Client: How can a small binder grip a helical surface where nonpolar patches lie among serines and charged side chains? The target is a DUF1465 family protein from a Geminicoccaceae bacterium.

Target: MSVVPLGSHGPSRRRSLLDMLLDEAVELAEAVRDYISERIPQDVNAVNAVDRLRESAEISRITSRVSFSVAWLLSRRAVLAGEISHEESLDDAYRLGGTGICDVEGDLPSTAPSRFLGLSQRSHSLYTRIARLDRDLDGRAGPLPG

Starting binder: MKIEEEEEEYRKEILKILKEWIKLLKQNKSKEISEKELAEEVFEFRQKIEKEAEEIEEELEES

Here is the predicted structure of the unmutated complex.
């Protein structure tokens, strides 16, 4: 085992886990927005109907992952702000949605742009981490800390 | 034969939703709107996105 000096002990965590995940979700949403805005369908000769549907499904999956993650995160912040109770927040309306769609890895061809593949991977990572936190809600007596 | 047109309209709708959603999240971060207001807006968006995603997956399974 090696000893790595921590350097100066940093202050206690200043941003909450929820704030950090929200920042990540916003950055990802912006990257997806930019990709969709900048996508040029000029090479229609190289794309068949099945590949277009696969791209559309993956865009939808990425967007769903971000949207459900953000809704979940905002619901948790509403609990901390006192706008809903912890017990109320365990109801299905406030839990992570999108099971069956968002938790599936995308089915993209190897020729998909690497930028798009990266967005698919980032959104899956975010959703999966949120899903783990959501499952942890069932074992908690109180809300996730702010 | 209208599938391609529906796909393009869906992508445009998703882009519109993302742009508005990002704007709302940034307004919330600056405290211009409440967490509850924002969650209600996002809830409506997520339901629409979930419905559209299910329709696309069904089309892929049929083709």
């Amino acid at each position: 085992m090696s000893v790595v000096p921590l350097g100066s002990h940093g202050p206690s965590r200043r941003r909450s886990l929820l704030d950090m995940l929200l920042d990540e979700a916003v950055e990802l949403a912006e990257a997806v927005r930019d990709y969709i805005s900048e996508r040029i369908p000029q090479d229609v000769n190289a794309v068949n109907a099945v590949d277009r549907l696969r791209e559309s499904a993956e865009i939808s999956r990425i967007t769903s992952r971000v949207s459900f993650s953000v809704a979940w995160l905002l619901s948790r912040r509403a609990v901390l702000a006192g706008e809903i109770s912890h017990e109320e927040s365990l109801d299905d309306a406030y839990r992570l949605g999108g099971t069956g769609i968002c938790d599936v890895e995308g089915d993209l061809p190897s020729t998909a742009p690497s930028r798009f593949l990266g967005l698919s991977q980032r959104s899956h990572s975010l959703y999966t981490r949120i899903a783990r936190l959501d499952r942890d809600l069932d074992g908690r007596a109180g809300p996730l800390p702010g | 034969m209208k599938i391609e047109e529906e796909e393009e309209e869906y992508r445009k709708e998703i882009l519109k939703i993302l742009k508005e959603w990002i704007k709302l999240l940034k307004q919330n971060k600056s405290k211009e709107i409440s967490e509850k207001e924002l969650a209600e807006e996002v809830f409506e968006f997520r339901q629409k996105i979930e419905k559209e995603a299910e329709e696309i997956e069904e089309e892929l399974e049929e083709s």

Consultant: It has to cover those patches without burying polar groups that lack partners. Here the binder lays two helices across the site, with L18, W21, I22 and V42 against target valines and alanines, and glutamates meeting target arginines. All structures and binding outcomes here are predictions, with no measured affinities behind them.

Client: What does S34→T do, in the loop between the binder's helices?

Consultant: It gives a large predicted gain and becomes the current lead. Serine only grazes target E83, whereas threonine rests against it. The extra methyl group may improve the fit or steady the loop, though contacts also shift along the first helix, so the cause may not be purely local.

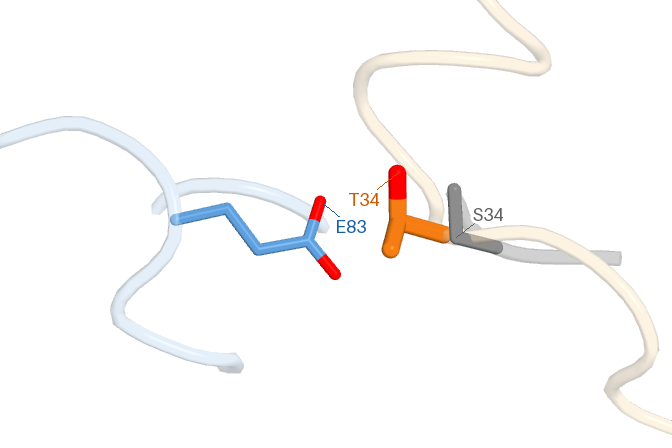
S34→T beside target E83, with the old side chain gray, the new one orange and target residues blue. Only one of the repeated predictions is pictured each time, with dashes for its possible hydrogen bonds; some don't hold up in repeat predictions, and the text doesn't count them.

Client: And E50→N, in the second helix?

Consultant: A predicted gain, so it joins the current lead. Glutamate lay against target F68. Asparagine keeps that contact, adds target I101 and hydrogen-bonds to target S64. A neutral amide probably suits this partly nonpolar spot better than a charge does.

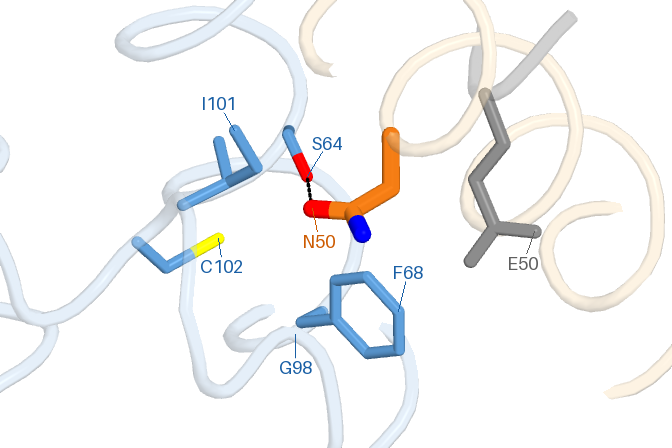
E50→N with target S64, F68, G98, I101 and C102.

Client: What about W21→F together with I22→L?

Consultant: The pair brings a predicted gain, and both are carried forward. The smaller ring at 21 stays on target V70 and trades target A29 for S67. Leucine touches target A29, E30 and R33, as isoleucine did. The nonpolar core may fit better, but neither substitution can be credited alone.

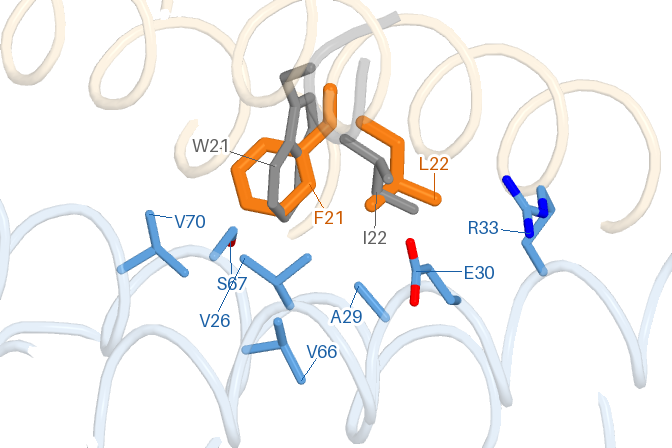
W21→F and I22→L with target A29, E30, R33, S67 and V70.

Client: How does A39→L with L60→V fare?

Consultant: This variant is a predicted loss, and the current lead stands. Alanine touched only target L74, while leucine also reaches A71, S75 and Y94. Valine at 60 keeps leucine's partners, target L53 and R54. Crowding at 39 or a poorer fit at 60 could be responsible; the pair doesn't separate them.

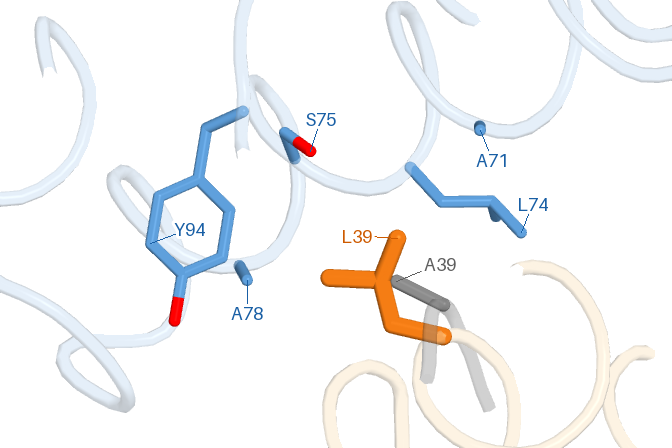
A39→L with target A71, L74, S75, A78 and Y94.

Client: What happens with K29→M, in the loop?

Consultant: A large predicted loss rules it out. Neither side chain has a lasting contact with the target. Binder I3, E4 and Y10 lose some packing far away, but the contacts don't explain so large an effect.

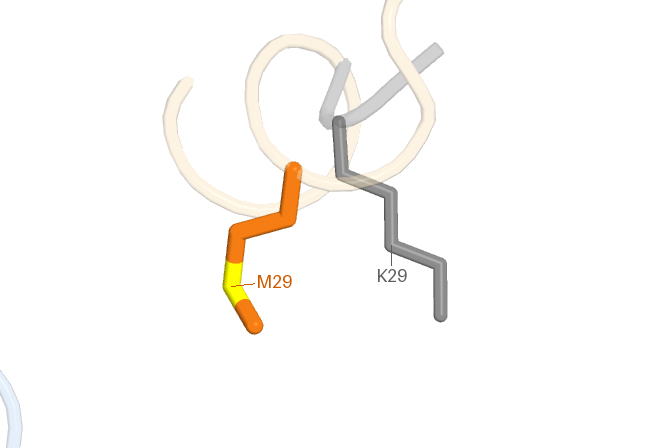
K29→M, with no target residue close enough to draw.

Client: And R11→N, in the first helix?

Consultant: The prediction is essentially unchanged, so arginine stays. It sits against target R39, positive beside positive. Asparagine removes that pairing, touches target I40 and hydrogen-bonds to target S56. The apparent repulsion may cost little, perhaps because water screens it.

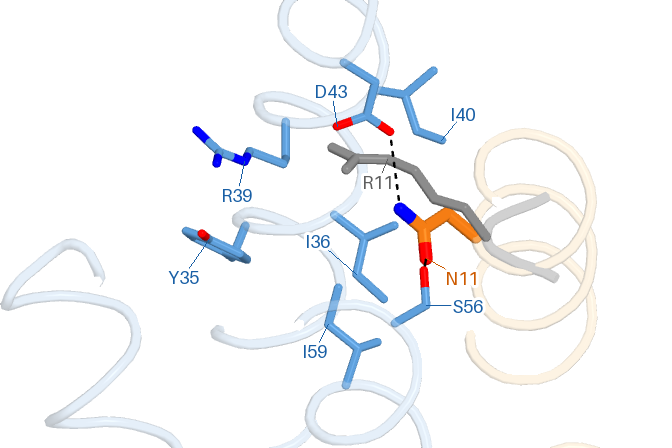
R11→N with target R39, I40 and S56.

Client: What does E8→I give?

Consultant: It comes out as a predicted loss and is dropped. Glutamate had no steady partner, and isoleucine finds target V44. Meanwhile binder E7 loses its salt bridge to target R52, binder E4 gains one, and binder I3 leaves target L53. The new nonpolar contact may come at the price of shifting this end of the helix.

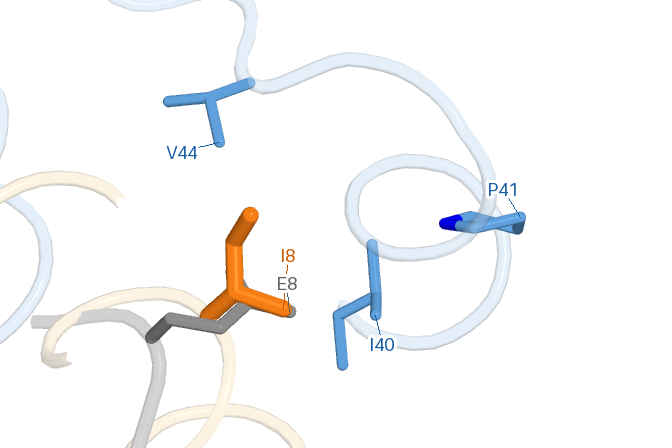
E8→I with target I40, P41 and V44.

Client: How about N50→D?

Consultant: The predicted loss is large, and asparagine is retained. Aspartate has nearly the same shape, yet barely reaches target S64 and gives up both the hydrogen bond and the packing against target F68 and I101. Since glutamate also does worse here, the likely problem is a negative charge that is costly to shield from water.

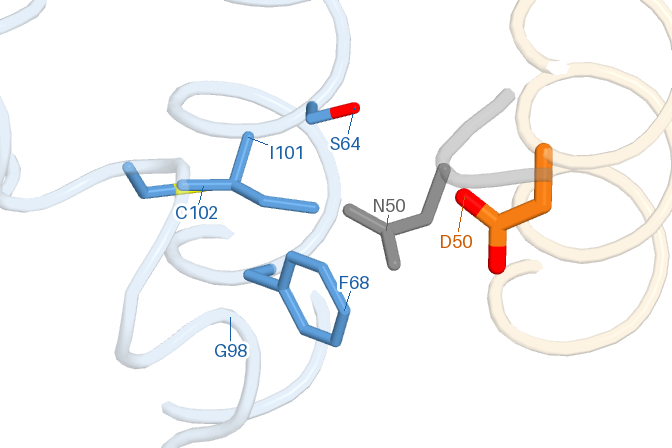
N50→D with target S64, F68 and I101.

Client: And R11→D?

Consultant: No real predicted change, and the current lead holds. Aspartate turns the like-charge pairing with target R39 into a salt bridge, touches target I40 and hydrogen-bonds to target S56. It also lies near target D43, which may offset the benefit. With positive, neutral and negative residues faring alike, position 11 appears tolerant.

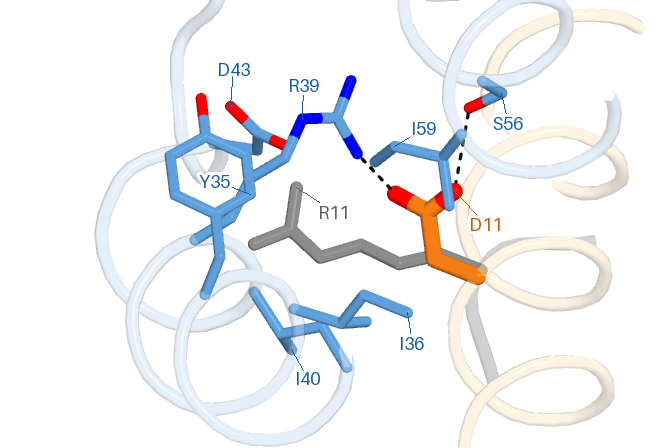
R11→D with target R39, I40, D43 and S56.

Client: What comes of I3→N with E52→V?

Consultant: Together they leave the prediction about level, and neither is kept. Asparagine gives up isoleucine's contacts with target A49 and L53, while binder position 52 has no stable partner before or after. The packing at the binder's tip may be dispensable, unless the two substitutions cancel.

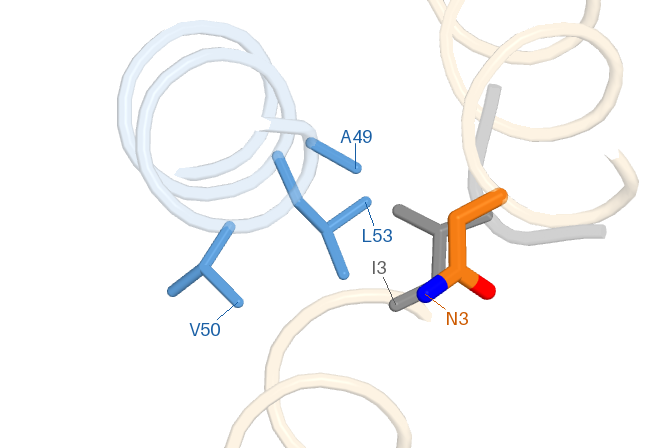
I3→N with target A49, V50 and L53.

Client: And E35→L, early in the second helix?

Consultant: Neither a predicted gain nor a loss, so glutamate remains. Leucine gives up the salt bridge to target R77 and the packing on target E83. It still lies against target R77 and A78 and keeps the backbone hydrogen bond to E83, which may be enough.

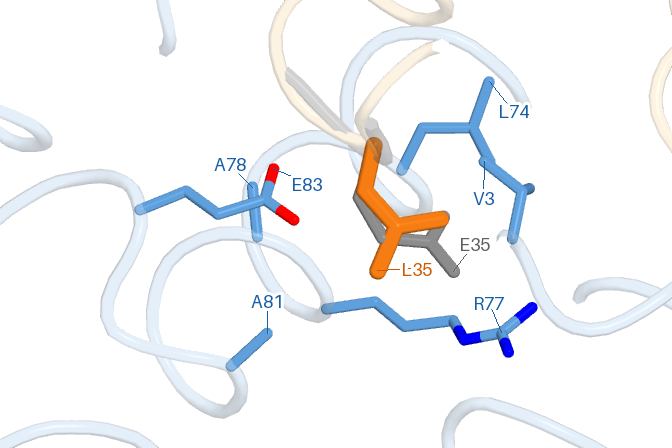
E35→L with target R77, A78 and E83.

Client: What does R46→E do?

Consultant: It causes a large predicted loss and is rejected. Arginine lies along target S67, F68 and A71 and hydrogen-bonds to the backbone of target A93. Glutamate keeps only S67 and F68. It is shorter and cannot donate a hydrogen bond to a backbone carbonyl, so lost reach, lost bonding and reversed charge could all contribute.

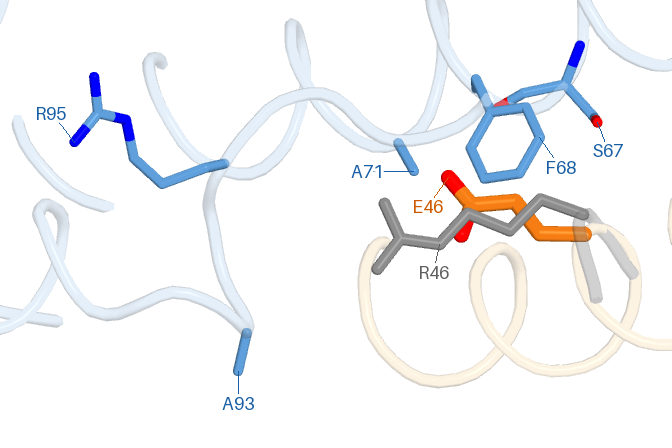
R46→E with target S67, F68, A71 and A93.

Client: How does E7→N fare?

Consultant: The prediction hardly moves, and the current lead is unchanged. Asparagine loses glutamate's salt bridge to target R52 and its contact with target L53, but still touches R52 and hydrogen-bonds to target S56. The charge here seems optional.

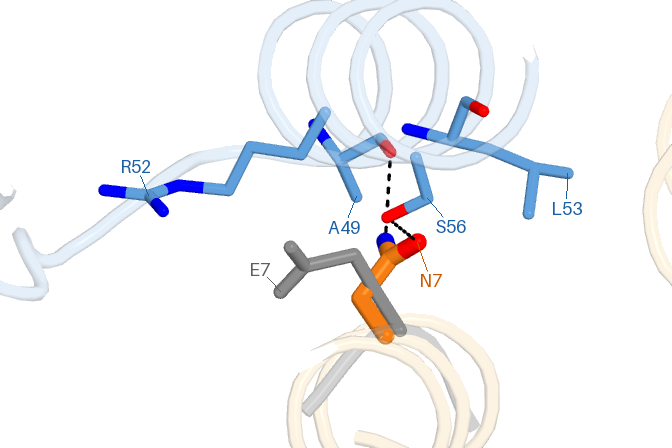
E7→N with target R52, L53 and S56.

Client: And L60→M, near the binder's C-terminus?

Consultant: That is a predicted loss, so leucine stays. Methionine keeps target L53 and R54 and adds A57, while binder I3 and E4 leave target A49 and binder Y10 leaves target L53. The longer, more flexible chain may disturb how the helix ends sit together.

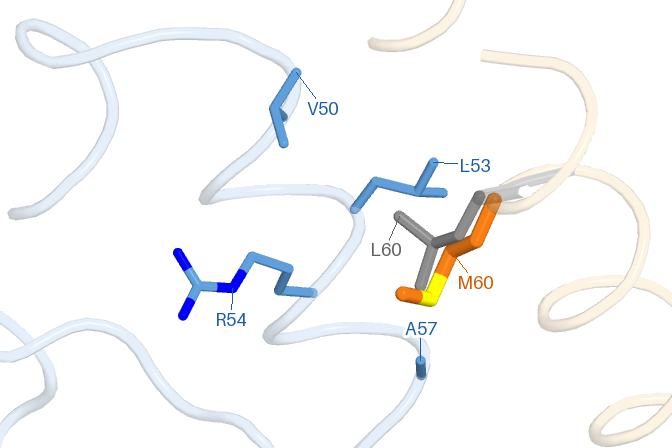
L60→M with target L53, R54 and A57.

Client: What about E7→I?

Consultant: The result is a predicted loss, and it is set aside. Isoleucine touches target R52 and L53 as glutamate does, but forms neither the salt bridge nor the hydrogen bond to target S56. Asparagine manages without the bridge, so the likelier cause is the missing polar group, or branching that sits poorly in a helix.

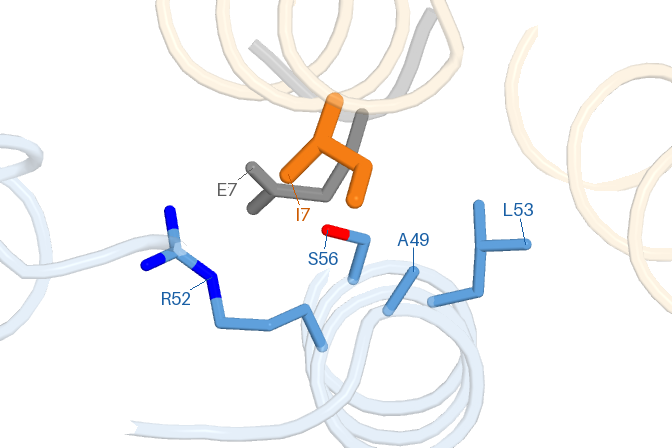
E7→I with target R52, L53 and S56.

Client: And A53→R?

Consultant: It makes no appreciable predicted difference and isn't adopted. Arginine touches target S60 and I101, just as alanine does. There seems to be room for it, but it finds no new partner, and binder R46 and N50 lose their hydrogen bonds to the target.

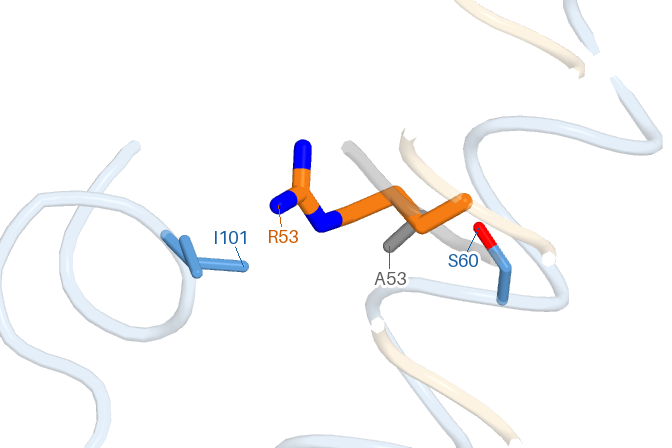
A53→R with target S60 and I101.

Client: Which design is best overall?

Consultant: The one carrying S34→T, E50→N, W21→F and I22→L. It is a large predicted gain over the start, and its interface is modelled with confidence.

Final binder: MKIEEEEEEYRKEILKILKEFLKLLKQNKSKEITEKELAEEVFEFRQKINKEAEEIEEELEES

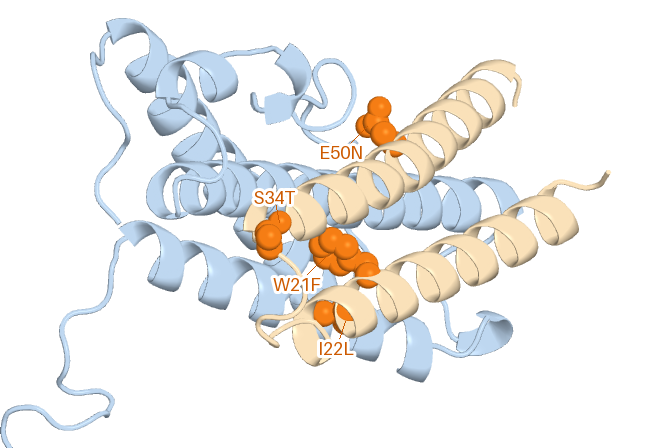
The final complex, with the target pale blue, the binder pale orange and side chains that differ from the start as orange spheres.

Client: So what does this target want from a binder?

Consultant: The predictions favor a nonpolar core, with binder L18, F21, L22, L25 and V42 covering target A29, V32, V70 and L74, though only 21 and 22 are varied, and only together. Beside it, they favor a neutral amide at binder 50 for target S64, F68 and I101, and arginine at binder 46 to reach the backbone of target A93. In the binder's loop, threonine is preferred to serine at 34, against target E83, and lysine to methionine at 29. Binder 7 suits a polar side chain near target R52 and S56, and binder 60 suits leucine against target L53.

Binder positions 11, 35 and 53 tolerate quite different side chains. The predictions argue against acidic residues at 46 or 50, isoleucine at 7 or 8, and methionine at 29 or 60. An extra contact or salt bridge does not by itself bring a predicted gain.